# Helices against a NIPSNAP surface

The binder covered a mixed surface of a bacterial NIPSNAP domain-containing protein, where helices rich in methionine and aromatic residues meet strands carrying both charged and nonpolar side chains. It was a 63-residue minibinder with three helices.

Target: MIIVHETFICKPGNASKLAKLFKEVMADAPEFLNILTDMTGAFNRVIIQSKFDNLAAYEKRINQYMENTAEVKEMKAKMQGYHDLYLSGSREIYQVW

Starting binder: GVNLPGLSLRSDDPEDRAIWRRLIEKQRKAYRKKQPDADDDDESFAEFLKIYGSFLGFLLLNN

Here is the predicted structure of the unmutated complex.
Amino acid sequence: MIIVHETFICKPGNASKLAKLFKEVMADAPEFLNILTDMTGAFNRVIIQSKFDNLAAYEKRINQYMENTAEVKEMKAKMQGYHDLYLSGSREIYQVW
Amino acid sequence: GVNLPGLSLRSDDPEDRAIWRRLIEKQRKAYRKKQPDADDDDESFAEFLKIYGSFLGFLLLNN
């Protein structure tokens, strides 16, 4: 099992807005676990936390996101302009033992 | 080479490494489409990934 964190360093004041947007967008995604924000540590972070059985399952899900399905169309519509809310991001993938 | 965040995978499994190469190539193709006049070196691509490297950013690049 792997855990994927997609971490977004938001502009000051935007973290709660981006967190609410991601929670709405990811609500029905089968991989979705949590949206996290910092209570301490580096400021202005929003994390999308997802799980997959393995890296092959991750690749399969990425390929599905590249298709123009009803799910993807709806997510794209909700996500318009979201990249204006953050300054940079990262992707960390963890192996669960 | 310089190890750039998001471009390498720590795994000895050949299947994992093949999957990761495919994923990075997809993102590099999206980078070349989005910024056709930009330098296509690892540092320039890594900076692009800081903005568009999430799977959600990947969704927007396919429009």

All structures and outcomes here were computed, with a prediction rather than an experiment judging each candidate. Mutations were made on the working design, the best binder so far.

## Helices 1 and 3 and their loops

The first candidate changed Asp16 to Phe and Ile19 to Lys in helix 1. Both originals touched target Leu55, and Ile19 also met target Ala56 and Glu59. Predicted binding was much weaker. No reliable placement emerged, perhaps because lysine brought charge into a nonpolar contact.

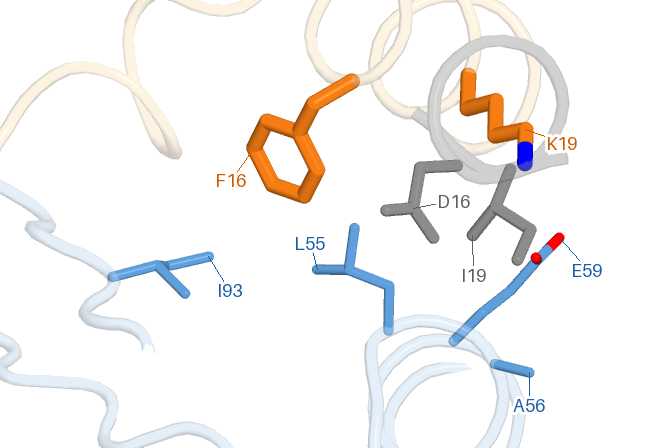
Asp16 to Phe and Ile19 to Lys near target Leu55, Ala56 and Glu59, with old side chains gray, new ones orange and target residues blue. Throughout, dashed lines are the polar contacts of just the one model drawn; the description keeps to bonds found in a majority of the models.

In helix 3, Phe55 to Arg accompanied Leu56 to Ala. The ring had rested on target Glu6, Ile62 and Tyr65, and the leucine in a pocket of target Phe22, Met26, Ile48 and Met79. Predicted binding hardly changed. Arginine formed salt bridges with target Glu6 and Glu31, possibly offsetting the lost pocket contacts.

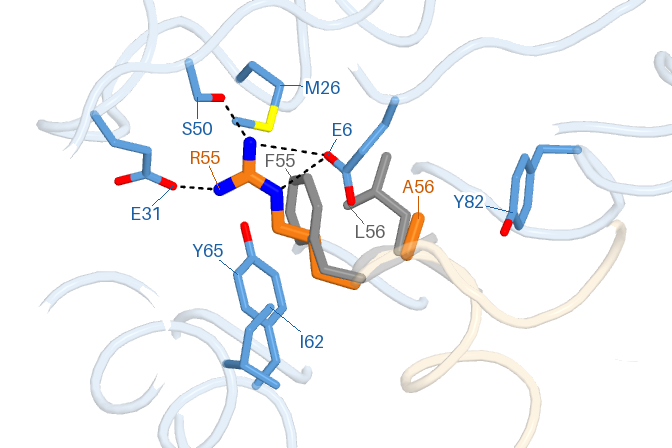
Phe55 to Arg and Leu56 to Ala, with target Glu6, Glu31 and Tyr82.

Ile19 to Tyr and Ile24 to Leu altered, respectively, the contact around target Leu55 and a residue grazing target Arg91. Modelled binding became far weaker, with no dependable arrangement of the complex. Tyrosine may have been too bulky.

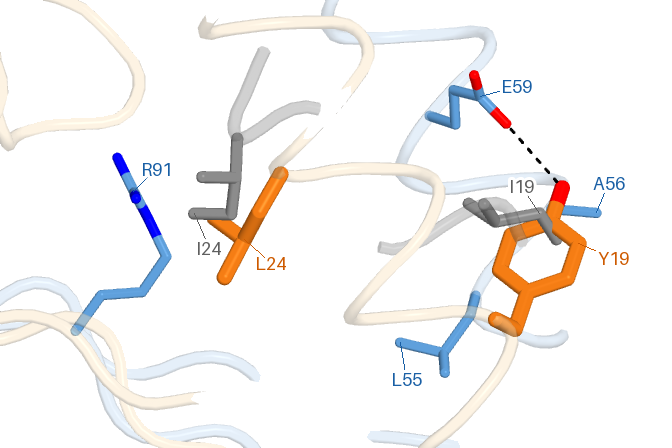
Ile19 to Tyr and Ile24 to Leu, with target Leu55 and Arg91.

Two loop mutations, Leu9 to Val and Asn63 to Gln, replaced residues touching target Leu55 and Lys76, respectively. Predicted binding held steady. Neither replacement kept a consistent contact, suggesting that these positions were peripheral.

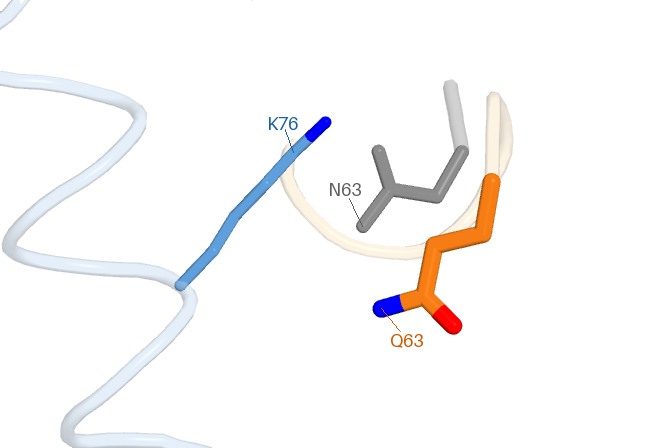
Asn63 to Gln beside target Lys76.

Trp20 to Tyr shrank a helix 1 ring lying on target Arg91 and Ile93, while Leu56 to Phe enlarged the pocket residue. Computed binding was about the same. Phenylalanine additionally reached target Val25 and Tyr82, but tyrosine only brushed tryptophan's partners, so gain and loss may have cancelled.

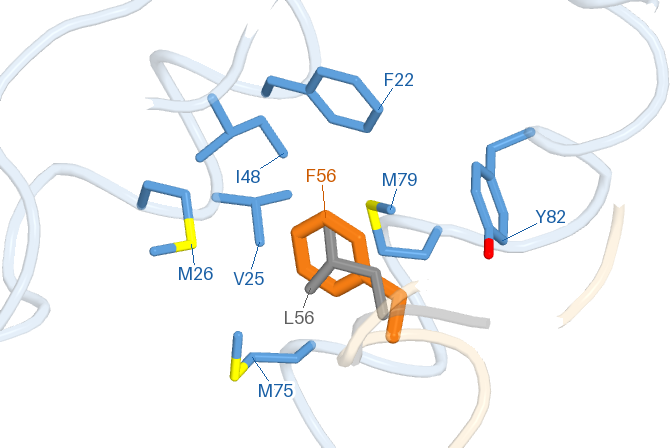
Leu56 to Phe among target Phe22, Val25, Met26 and Tyr82.

Next came Leu23 to Lys, where helix 1 met target Tyr58, Glu59 and Ile62, and Leu60 to Ser, where helix 3 met target Tyr82. The prediction was for much weaker binding. The binder found no convincing position, plausibly because two hydrophobic contacts had turned polar.

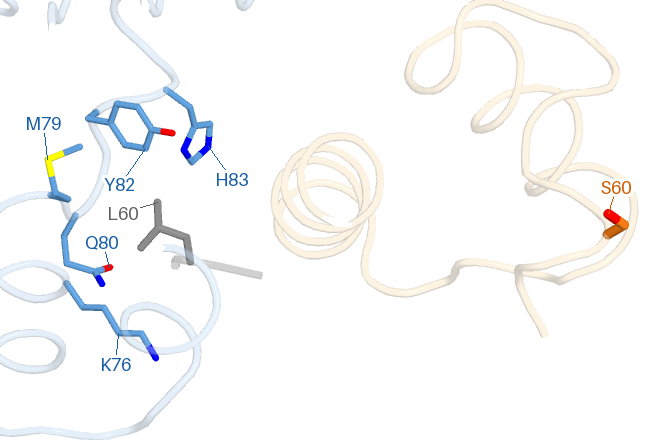
Leu60 to Ser, overlaid on the earlier pose, near target Met79 and Tyr82.

Leu23 to Ile, at that same helix 1 contact, was paired with Leu56 to Phe in the pocket. Predicted binding was stronger, and this became the working design. Isoleucine kept leucine's partners, while phenylalanine added target Val25, Tyr65 and Tyr82. Fuller packing with binder Trp20 retained could explain the gain, although neither mutation was tested alone.

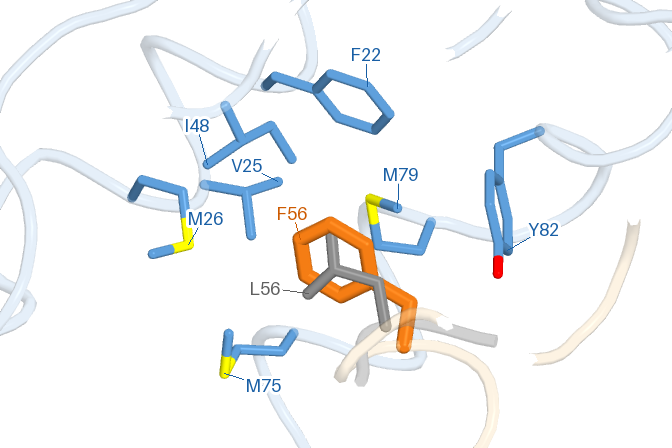
Leu56 to Phe, with target Phe22, Val25, Ile48 and Met79.

## Around target Glu6, Tyr82 and His83

Lys50 to Tyr changed a helix 2 residue joined to target Gly89 by a backbone hydrogen bond. With it, Phe55 to Glu removed a ring lying against target residues including Tyr58, Ile62 and Tyr65. Binding was predicted to be far weaker, and no trustworthy complex emerged. Target Glu6 and Glu31, which had paired with arginine here, may have repelled glutamate.

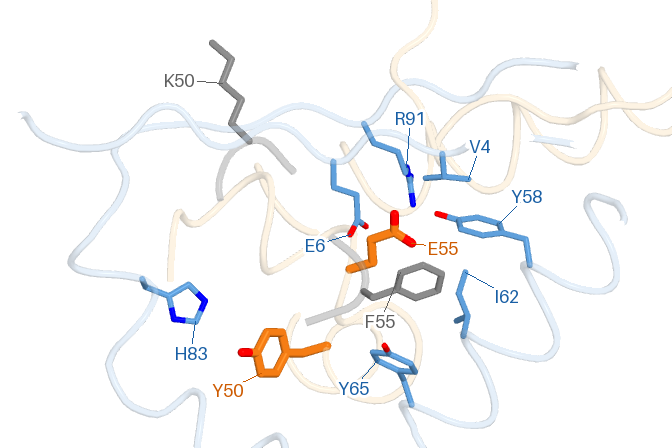
Lys50 to Tyr and Phe55 to Glu, overlaid on the earlier pose, with target Glu6, Tyr65 and His83.

Leu4 to Tyr changed a loop residue lacking any steady contact, and Gly57 to Asp added a side chain where helix 3 skimmed target Tyr82. Predicted binding became much stronger, and both mutations were carried forward. Aspartate hydrogen-bonded to target Tyr82 and His83, whose side chains can donate to a carboxylate, and binder Ser54 gained a bond to that tyrosine too. Binder Tyr4 still had no regular partner, making aspartate the likelier cause.

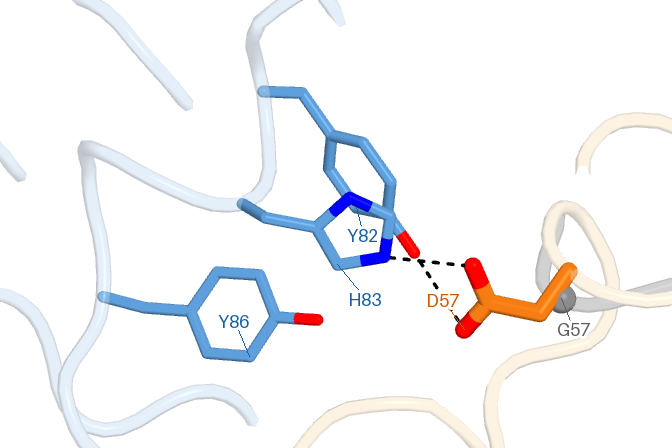
Gly57 to Asp beside target Tyr82, His83 and Tyr86.

Tyr4 to Val revisited that unattached loop position, alongside Leu59 to Ile, where helix 3 touched target Tyr65, Met75 and Lys76. There was little change in predicted binding. Isoleucine kept those contacts and added target Val72, while valine made no lasting contact, suggesting that binder Tyr4 was dispensable.

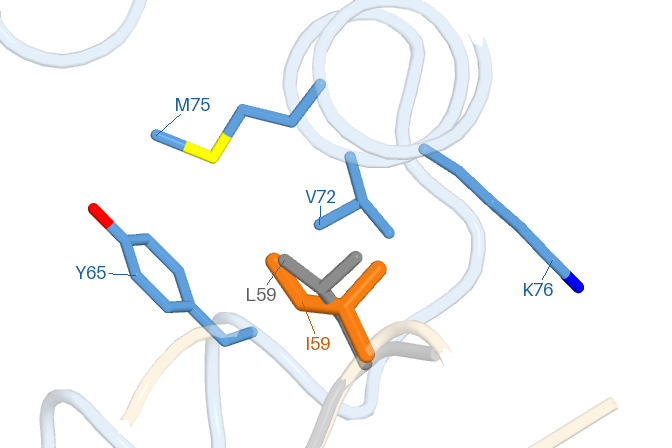
Leu59 to Ile among target Tyr65, Val72, Met75 and Lys76.

Ser54 to Thr and Asp57 to Arg replaced both hydrogen-bond partners of target Tyr82, which also contacted target Phe8 and His83, respectively. Much weaker binding was predicted. The binder shifted, with arginine bridging to target Glu6 and Glu31 instead. Those salt bridges apparently could not replace the original network.

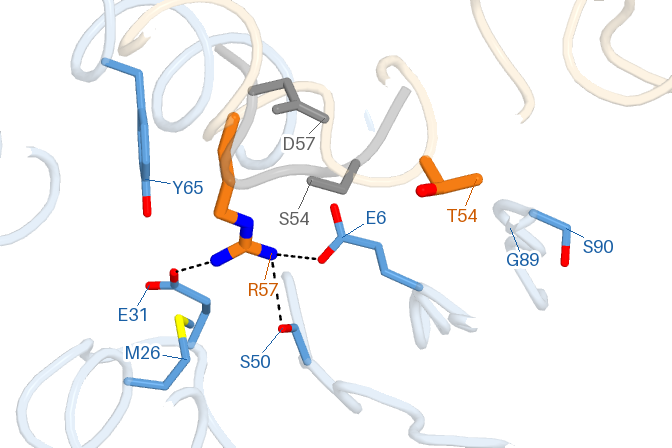
Ser54 to Thr and Asp57 to Arg, with the old binder overlaid on the new pose, near target Glu6, Glu31 and Gly89.

## Along target Glu59, Ile62 and Met66

In helix 1, Lys26 to Trp and Gln27 to Asp replaced a contact with target Met66 and a hydrogen bond to target Arg91. Predicted binding was weaker. Tryptophan kept the methionine contact and aspartate formed a salt bridge with the arginine, although binder Ile23 lost target Glu59. These contacts did not clearly explain the decline.

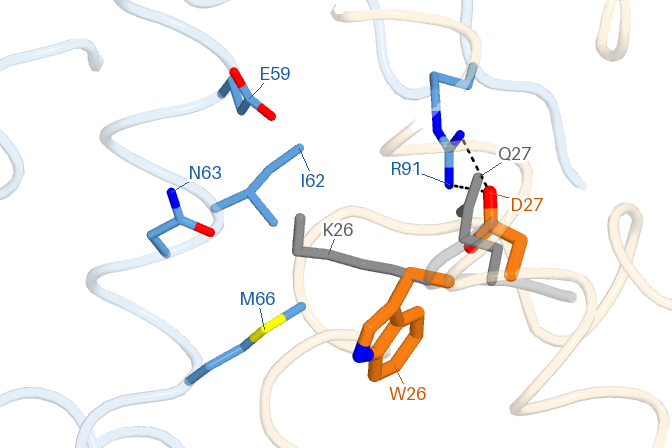
Lys26 to Trp and Gln27 to Asp, with target Met66 and Arg91.

Ile23 to Lys and Phe55 to His changed two residues that shared target Tyr58 and Ile62. Computed binding was far weaker, and the binder's placement was uncertain. Burying lysine was again a plausible cost, though histidine may also have contributed.

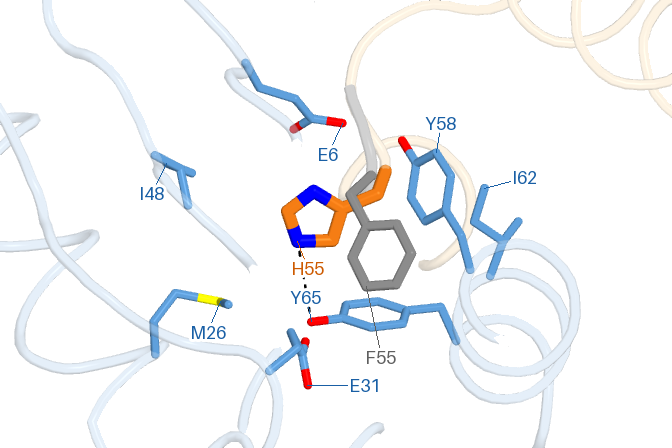
Phe55 to His near target Glu6, Tyr58, Ile62 and Tyr65.

Arg22 to Ile replaced helix 1's salt bridge to target Glu59, while Phe58 to Arg replaced a helix 3 ring on target Ile62 and Met66. The pair gave much weaker predicted binding. Isoleucine still touched the glutamate but could not complement its charge, and arginine lost the methionine contact. Either loss could have mattered.

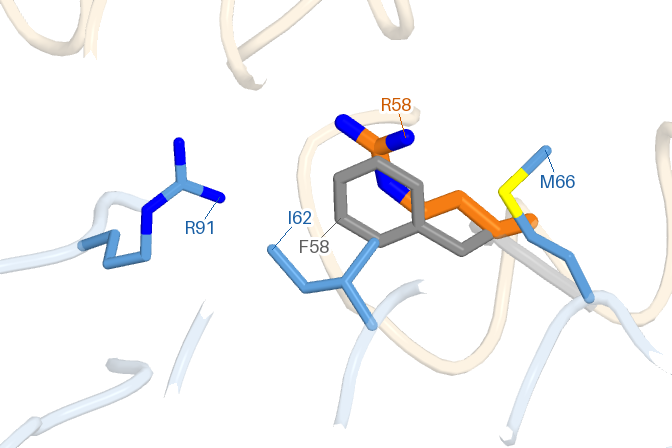
Phe58 to Arg, with target Ile62, Met66 and Arg91.

## The pocket and its surroundings

Leu9 to Met altered a loop residue now just grazing target Leu55, and Phe56 to Asp replaced the ring filling the pocket. Modelled binding was much weaker. Methionine settled against target Leu55, while aspartate left the nonpolar residues for hydrogen bonds with target Tyr82 and His83. Since alanine had been tolerated here in another combination, charge probably added to the cost of lost packing.

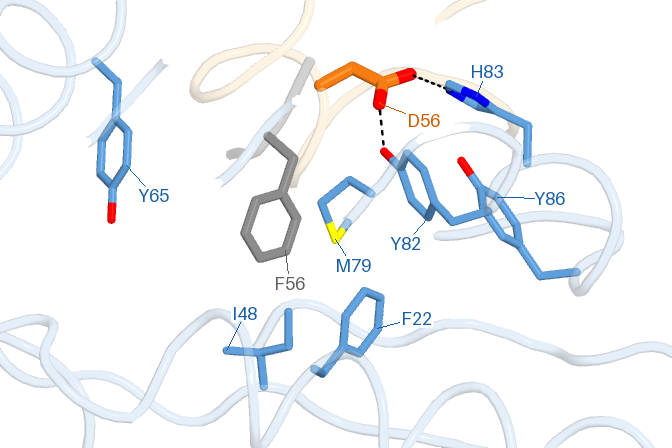
Phe56 to Asp, with target Phe22, Ile48, Tyr82 and His83.

Lys50 to Gln, at the backbone link to target Gly89, came with Asp57 to Phe, at the bonds to target Tyr82 and His83. Predicted binding turned far weaker. The backbone link survived, but phenylalanine found no stable partner and binder Ser54 lost its hydrogen bond, again implicating the polar network.

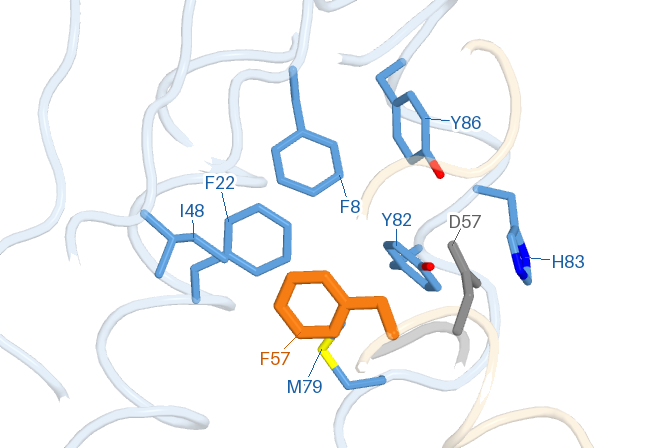
Asp57 to Phe near target Phe8, Tyr82 and His83.

Lys26 to Tyr changed a contact with target Met66, and Leu59 to Ser shortened the side chain against target Tyr65, Met75 and Lys76. Predicted binding stayed roughly level. Serine kept only the lysine contact, while tyrosine added packing on target Glu59 and Ile62 and a hydrogen bond to the glutamate, perhaps compensating.

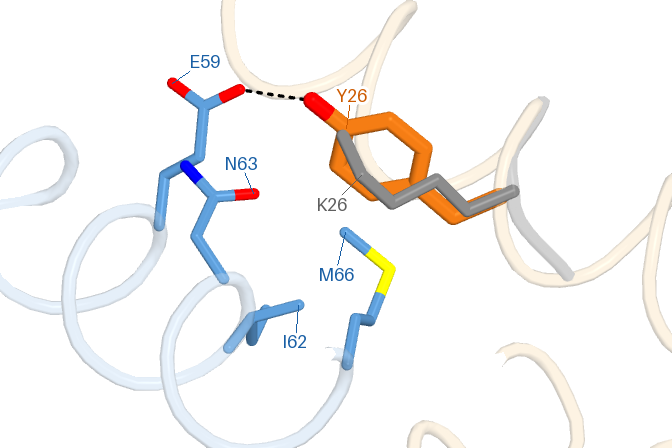
Lys26 to Tyr beside target Glu59, Ile62 and Met66.

## The whole interface

The best design carried Leu4 to Tyr, Leu23 to Ile, Leu56 to Phe and Gly57 to Asp, and its predicted binding was much stronger than the starting binder's.

Final binder: GVNYPGLSLRSDDPEDRAIWRRIIEKQRKAYRKKQPDADDDDESFAEFLKIYGSFFDFLLLNN

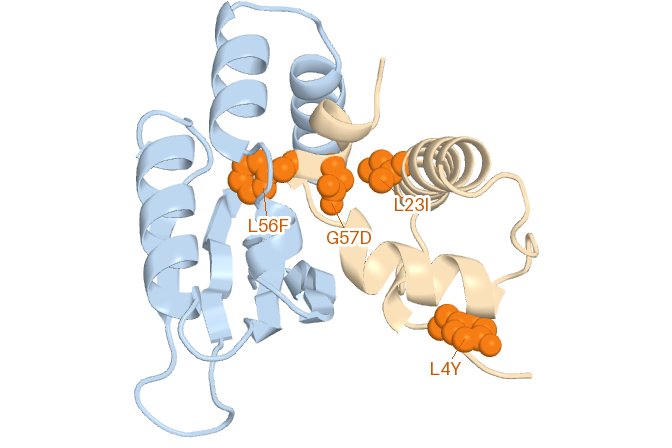
The final complex, with the target pale blue, the binder pale orange and side chains that differ from the start as orange spheres.

Because mutations came in pairs, single-position preferences remained inferences. The predictions favored a large hydrophobic side chain at binder position 56, filling the pocket around target Phe22. Beside it, they favored binder Asp57 and Ser54 bonding to target Tyr82, with the aspartate also reaching target His83.

Elsewhere on the binder, they favored aliphatic residues at 19, 23 and 60, aromatic rings at 20, 55 and 58, and Arg22 opposite target Glu59. Position 55 also accepted arginine in one pairing, position 50 bonded through its backbone, and positions 4, 9, 59 and 63 tolerated some substitution. The changes to avoid, judging by the candidates with much weaker predicted binding, included lysine or tyrosine at 19, lysine at 23, acidic side chains at 55 or 56, and arginine or phenylalanine at 57.